The target was the Gag-pol polyprotein from Pentapetalae.

Target sequence: MFALGNAMTKFNGLNYADWSEKIQFQLGVMNLDMALIMDEKPAAITEDSTEDEKALLEDWERSNRLSLNLMRMTMADNVKPSIPNTENAREFMKNIKKFLSNKFEMKDMGVFEKT

Starting minibinder sequence: MSFAEMRLILALELFGEAYGIYNDAVDAGDEEKIAYVIDLLDYIADQLPLFLPDYLEEKRRRQ

Computed backbone of the complex, before any changes:
Amino acid sequence: MFALGNAMTKFNGLNYADWSEKIQFQLGVMNLDMALIMDEKPAAITEDSTEDEKALLEDWERSNRLSLNLMRMTMADNVKPSIPNTENAREFMKNIKKFLSNKFEMKDMGVFEKT
Amino acid sequence: MSFAEMRLILALELFGEAYGIYNDAVDAGDEEKIAYVIDLLDYIADQLPLFLPDYLEEKRRRQ
């Protein structure tokens, strides 16, 4: 049995590297990492859009929606309110990084003041 | 472990993990979480039949 039990890794505010690596790997395995990799959302569909352009946008939108779902469902309840909500998966990851940056800055200031 | 085997196992593991979260959400009556976890489960279920042929072909070639 290759079960992880019920132990899906949750982001607890301290384990970003491990959590992020697992999330991005899982998304890549499922072909859902497009929205995190691409710099910009594909162009909106028009009457002149090709089938390839429609498929690309559909794939990007699925990646964006489902990667957000995965990140949110693997985030600890006590951390989730601290992360600004967004409908863009890359922006959500950026918000997590900003949260961590502020936390480290506050910790460093506290350490220096005690010494 | 081959790529085809690894991908299939990881997809099955992700499905099981998401299904556990789904069951917890149903027990809690959390309709929002139910909806977005079902969305993920449906996608994984659609992908598994596409991954299986690659695994079976690779296994046969190695035997």

All structures and binding effects described here were computed, not measured.

The first variant carried Tyr36Val/Tyr43Ile, and predicted binding was greatly reduced relative to the starting design, the initial baseline. Both tyrosines sat on the binder's second helix. Tyr36 had touched target Asn69 and Met73, while Tyr43 had hydrogen-bonded to the backbone of target Met30 and lain against Met30, Leu32, Arg62 and Leu66. The variant could not be placed reliably, plausibly because short aliphatic side chains lack tyrosine's reach and hydroxyl group.

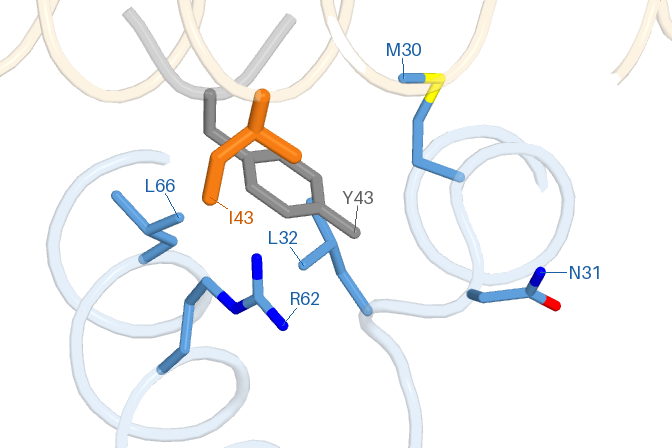
Tyr43Ile is shown near target Met30, Leu32, Arg62 and Leu66, with the old side chain gray, the new one orange and target residues blue. These views use one predicted model apiece and draw its polar contacts as dashes; only those that persist from model to model count as bonds in the text.

Leu14Ser/Glu17Tyr, on the first helix, was strongly disfavored by the calculation. Binder Leu14 had only grazed target Met8, Gln26, Met30 and Leu70, and binder Glu17 had rested on target Met8. No dependable binding geometry emerged. Polar serine may have suited those mostly hydrophobic surroundings poorly, although the bulky tyrosine could also have been responsible.

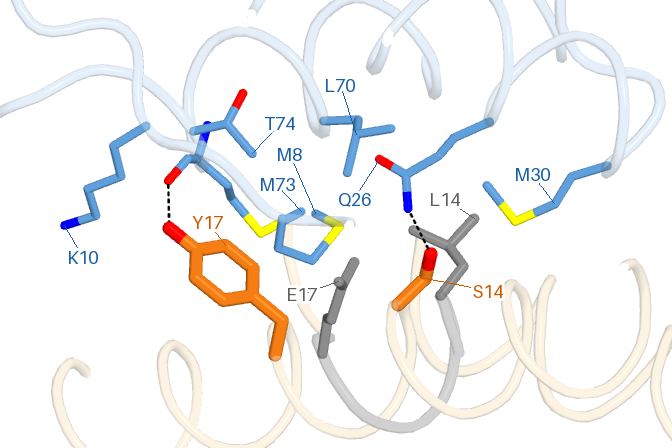
Leu14Ser/Glu17Tyr is shown with target Met8, Gln26, Met30 and Leu70.

Ala11Gln/Glu13Gln was expected to hurt binding. Binder position 11 traded nonpolar contact with target Met30 for a hydrogen bond to the backbone of target Val29, and position 13 let go of target Phe2. Binder Met6 and Ile9 also lost their aromatic partners, target Phe25 and Phe2. The new contacts apparently did not repay the lost packing.

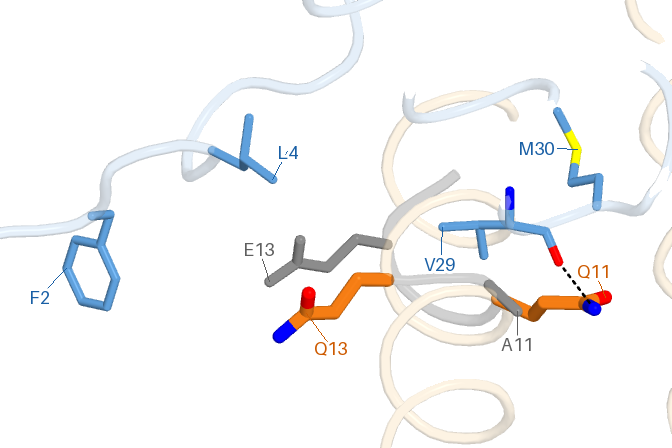
Ala11Gln/Glu13Gln appears beside target Phe2, Leu4, Val29 and Met30.

With Met6Phe/Val37Met, predicted binding was reduced. The phenylalanine kept the contact with target Phe25 and added target Leu4, but on the binder's second helix both Met37 and Tyr36 lost hold of target Met73. The loss there may have outweighed the gain on the first helix.

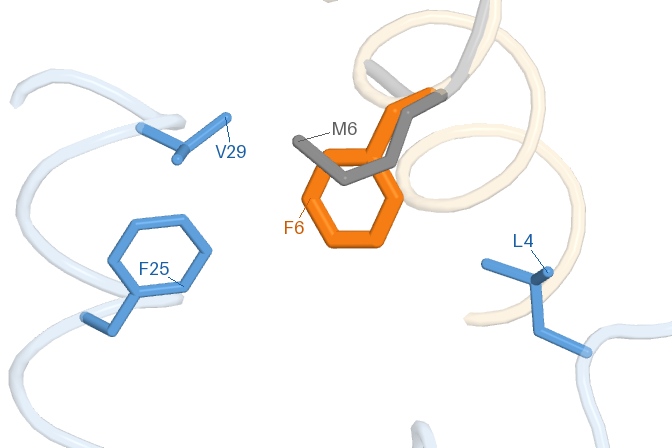
Met6Phe is shown with target Leu4, Phe25 and Val29, the old binder overlaid on the new pose.

Glu13Pro/Leu14Tyr was predicted to be very harmful. The original residues had met target Phe2 and brushed the patch around target Met30, respectively, whereas the variant gave no trustworthy complex. Proline lacks the backbone NH needed for helical hydrogen bonding, and tyrosine may have been too large for position 14.

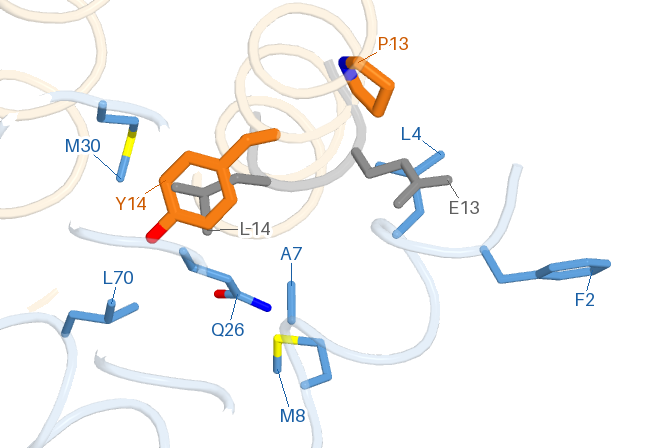
Glu13Pro/Leu14Tyr is drawn with target Phe2, Met8, Gln26, Met30 and Leu70.

Leu10Val/Tyr36Gln improved predicted binding and became the baseline. On the first helix, Val10 retained target Phe25 and Val29 and added Gln26. On the second, Gln36 gave up target Met73 but kept both the packing and the backbone hydrogen bond with target Asn69, neither of which required a ring. Binder Ile9 and Glu13 left target Phe2. The smaller side chains may have seated the helices better, but neither mutation could be credited alone.

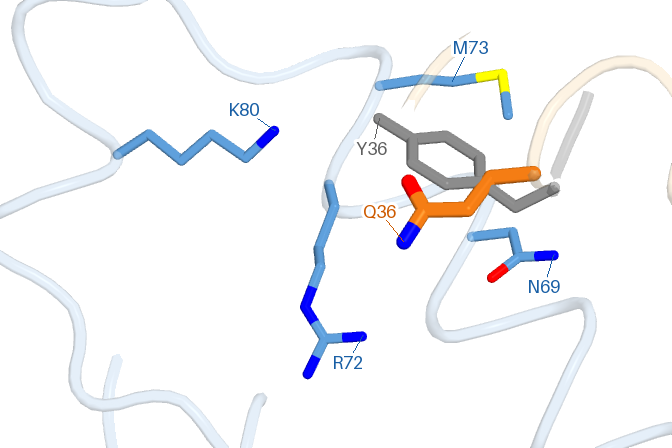
Tyr36Gln is shown near target Asn69, Arg72, Met73 and Lys80.

Against this baseline, Asp24Leu/Tyr43Gly sharply reduced predicted binding, and no reliable arrangement was found. Binder Asp24 had made no lasting target contact, so suspicion fell mainly on position 43. Glycine there removed the whole side chain that had spanned target Met30, Leu32, Arg62 and Leu66, and it also tends to destabilize helices.

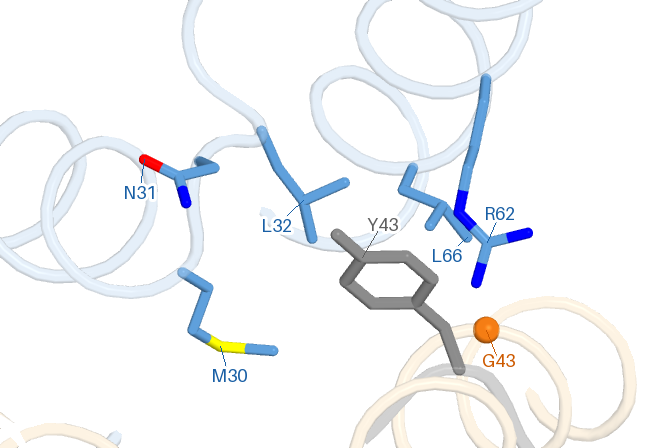
Tyr43Gly appears with target Met30, Leu32, Arg62 and Leu66.

Arg7Glu/Ile21Val left predicted binding essentially unchanged and was not kept. The binder nevertheless docked differently. Its position 7 left target Val29 for a salt bridge with target Arg72 and a backbone hydrogen bond to Asn69, while its position 21 moved from target Met73 to Met30. The similar outcome therefore said little about whether the original interface tolerated these mutations.

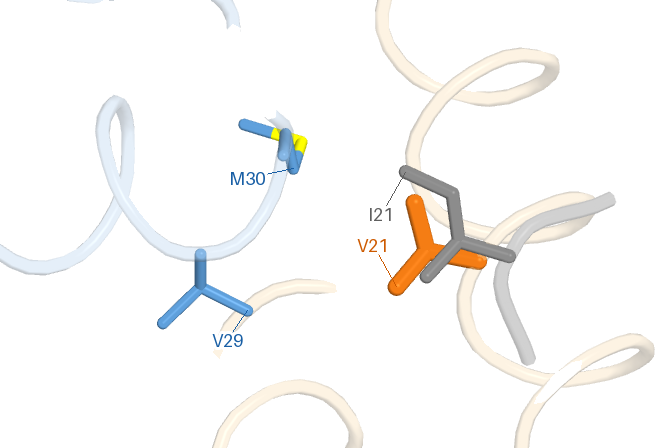
Ile21Val is shown with target Val29 and Met30, the old binder overlaid on the new pose.

Phe15Gly/Glu17Asp was disfavored by the calculation. In the baseline, binder Glu17 touched target Met8 and formed a salt bridge with target Lys22. Aspartate, one methylene shorter, kept only the Met8 contact, suggesting that reach mattered as well as charge. Binder Ile44 also lost target Met30. Position 15 had no stable target partner before or after, though glycine may have loosened the helix.

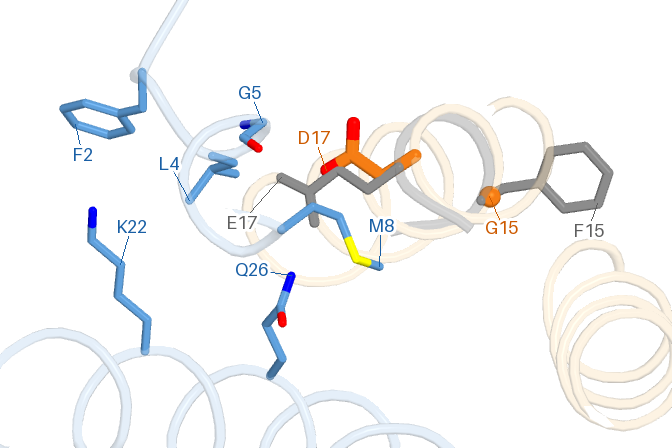
Phe15Gly/Glu17Asp is drawn with target Phe2, Met8, Lys22 and Gln26.

Leu40Val/Tyr43Thr, both on the second helix, was expected to hurt considerably. The binder shifted, taking position 40 from target Met73 to Gln26, Val29 and Met30. Binder Thr43 hydrogen-bonded to target Gln26 but reproduced none of the tyrosine's contacts, and binder Met6 and Ala11 lost target Phe25 and Met30. A hydroxyl on a short side chain seemed a poor substitute for one carried on a ring.

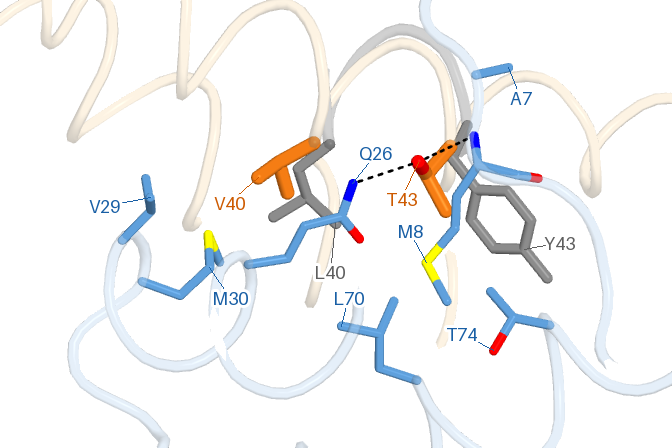
Leu40Val/Tyr43Thr is shown with target Gln26, Val29 and Met30, the old binder overlaid on the new pose.

Tyr19His/Tyr43His was predicted to be harmless but offered no clear gain, so the baseline stood. Binder position 19 had no persistent target contact either way. His43 preserved the hydrogen bond to the target Met30 backbone and the packing against Met30, Leu32 and Leu66, although it lost target Arg62, and binder Arg7 lost target Val29. Set beside isoleucine, glycine and threonine, histidine suggested that position 43 needed an aromatic side chain able to donate a hydrogen bond.

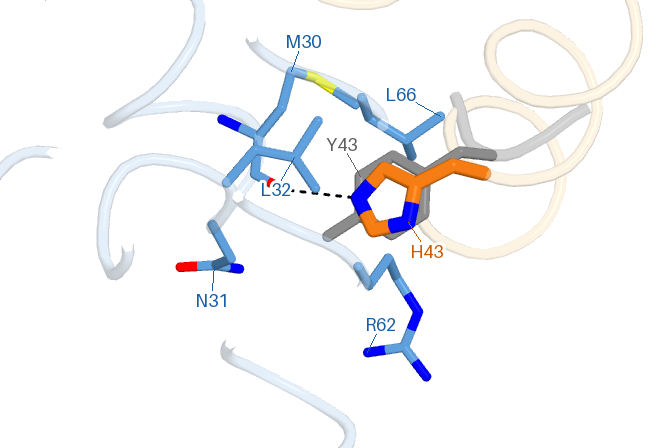
Tyr43His appears beside target Met30, Leu32, Arg62 and Leu66.

For Arg7Ile/Val37Tyr, predicted binding was greatly reduced. Ile7 still touched target Val29, and Tyr37 kept target Met73 while adding a hydrogen bond to Asn69. However, the binder shifted: despite gains elsewhere, its Gln36 stopped packing against target Asn69, and its Asp39 against target Arg65 and Leu66. The larger ring may have displaced its neighbors along the second helix.

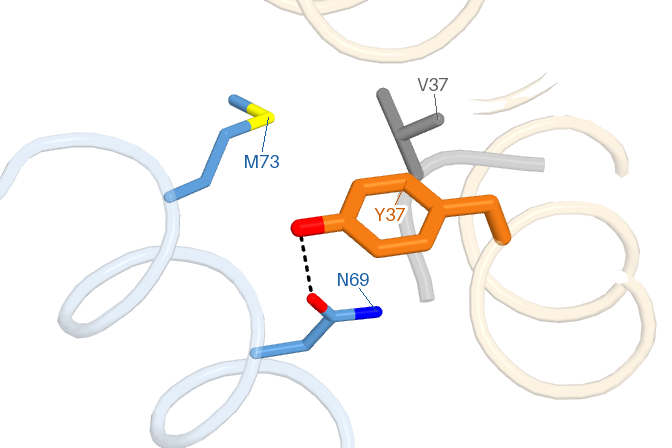
Val37Tyr is shown with target Asn69 and Met73.

The calculation strongly disfavored Met6Leu/Asp39Tyr, which had no well-defined bound position. Binder Met6 had leaned on target Phe25, while binder Asp39 had formed a salt bridge with target Arg65 and touched Leu66. Neutral tyrosine could not supply that charge pairing, a likely cost, although the leucine's share remained unknown.

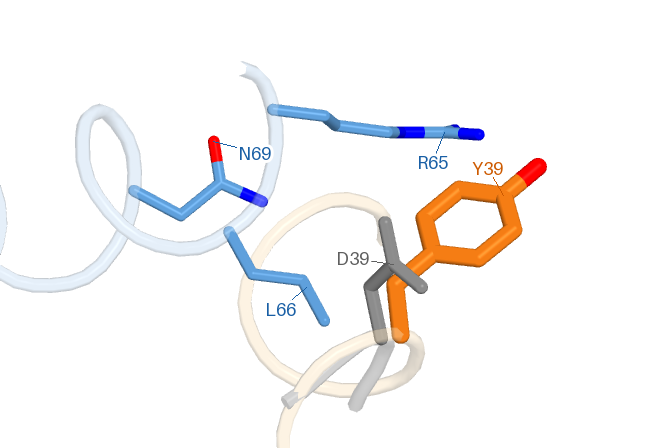
Asp39Tyr is drawn near target Arg65, Leu66 and Asn69.

Leu14Ala/Phe15Met was predicted to be highly harmful. Ala14 settled against target Met30, but binder Ala11, Gln47 and Phe51 all lost that same residue. Position 15 still had no consistent target contact. Despite its light contacts, leucine at 14 may have provided the bulk that kept both helices arranged around target Met30.

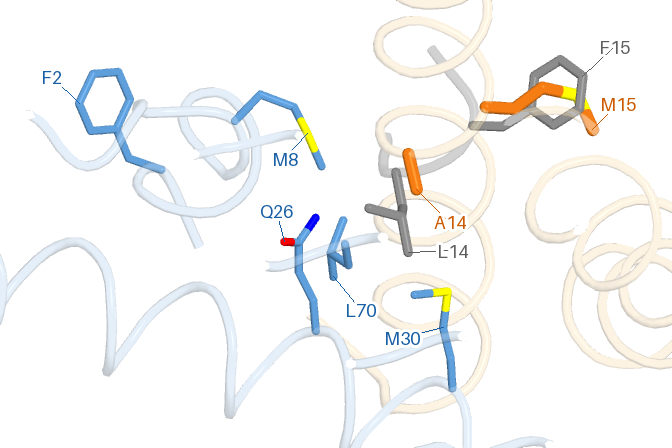
Leu14Ala/Phe15Met is shown with target Phe2, Met8, Gln26, Met30 and Leu70.

Leu14Val/Val37Trp reduced predicted binding. Val14 met target Met30 and Leu70, and Trp37 lay against target Asn69 and Met73. The binder shifted, gaining some first-helix contacts while its Ala11 and Asp39 lost packing with target Met30 and Arg65, respectively. The resemblance to the Val37Tyr variant suggested that a large ring at 37 forced the interface to rearrange.

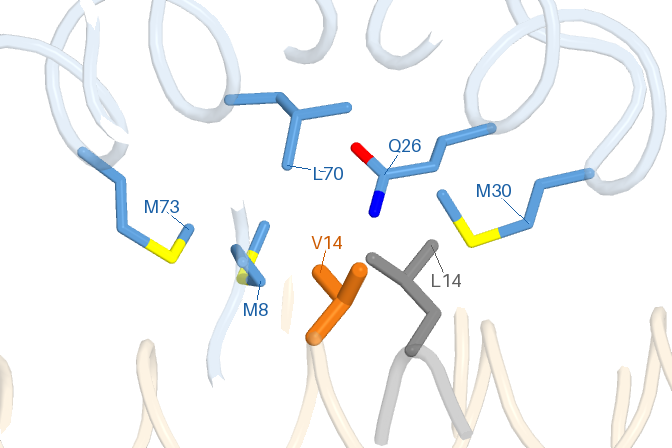
Leu14Val appears with target Met8, Gln26, Met30, Leu70 and Met73.

Leu14Gln/Ile21Ala was expected to hurt badly, and the complex could not be modelled with confidence. Glutamine put a polar amide where leucine had skimmed a largely nonpolar patch, and alanine trimmed a side chain that had reached target Met73. Either loss of hydrophobic surface could have contributed.

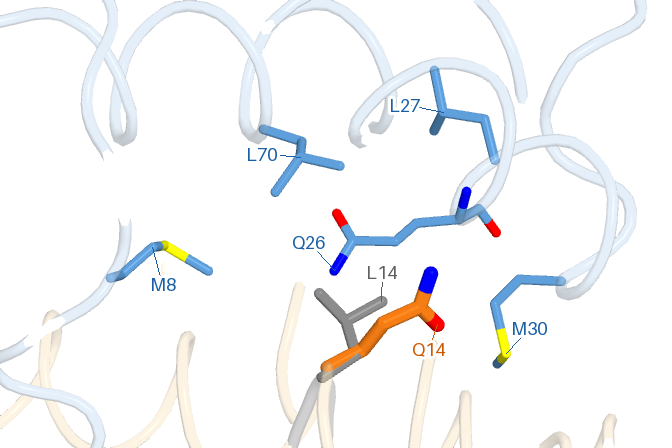
Leu14Gln is shown with target Met8, Gln26, Met30 and Leu70, the variant overlaid on the earlier design's pose.

Ile9Arg/Ile44Val was favored by the calculation and became the baseline. The mutated residues' own contacts did not explain why: position 9 held no target residue before or after, and Val44 touched target Met30 as isoleucine had. Elsewhere, binder Leu12 gained target Phe2, binder Glu13 formed a salt bridge with target Lys22, and binder Leu14 engaged target Leu70. A potentially repulsive approach between binder Lys33 and target Lys80 also disappeared. A subtle resettling of the helices may have been responsible.

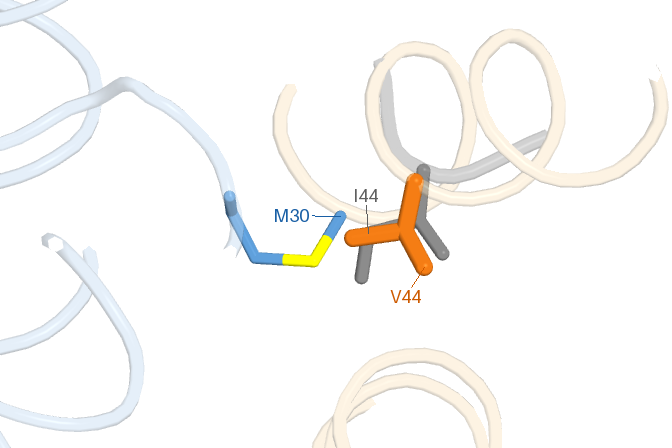
Ile44Val is drawn beside target Met30.

Phe15Trp/Asp39Gly greatly reduced predicted binding. In this baseline, binder Phe15 rested against target Phe2, a contact that tryptophan did not keep and that binder Leu12 lost too. Glycine at 39 removed the salt bridge with target Arg65 and scarcely reached Leu66. Together with Asp39Tyr, this pointed to a role for the acidic side chain, though neither variant isolated it.

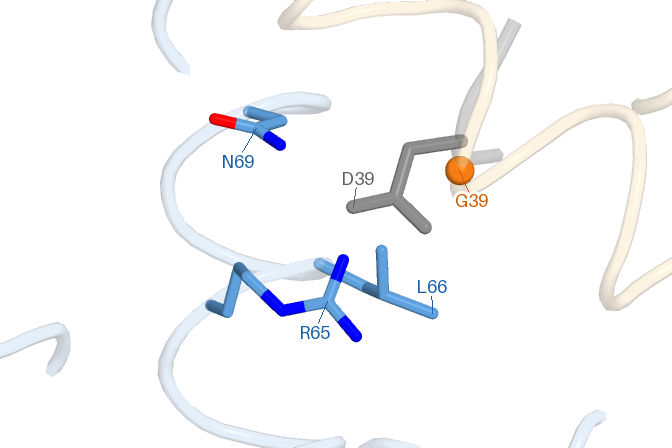
Asp39Gly is shown near target Arg65, Leu66 and Asn69.

The best design overall carried Ile9Arg/Leu10Val/Tyr36Gln/Ile44Val. Its predicted binding was greatly improved over the start, and its interface was modelled with confidence.

Final sequence: MSFAEMRLRVALELFGEAYGIYNDAVDAGDEEKIAQVIDLLDYVADQLPLFLPDYLEEKRRRQ

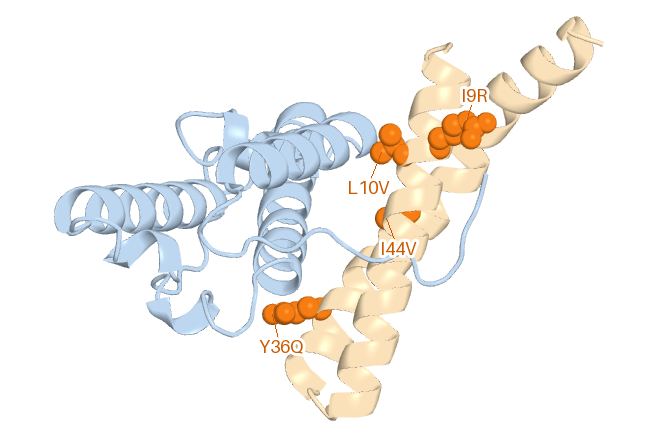
The whole final complex is shown with the target pale blue, the binder pale orange and side chains that differ from the start as orange spheres.

Because mutations came in pairs, preferences at single positions remained inferences. The predictions favored a binder that covered the target's hydrophobic surface with modestly sized side chains: Met6 and Val10 against target Phe25 and Val29, Ala11 and Val44 against target Met30, Leu14 against target Leu70, and Ile21, Val37 and Leu40 against target Met73. Binder Gln47 and Phe51 completed the cover of target Met30, and binder Leu12 and Phe15 met target Phe2.

Around that surface, they favored a hydrogen-bonding aromatic residue at binder position 43, tyrosine or histidine, to reach the target Met30 backbone. They also favored binder Gln36 beside target Asn69, binder Asp39 opposite target Arg65, and glutamates at binder positions 13 and 17 facing target Lys22. The changes to avoid, by these predictions, were replacing Leu14, enlarging Val37, removing the charge at 39 or the ring at 43, and introducing glycine or proline into the binder's helices.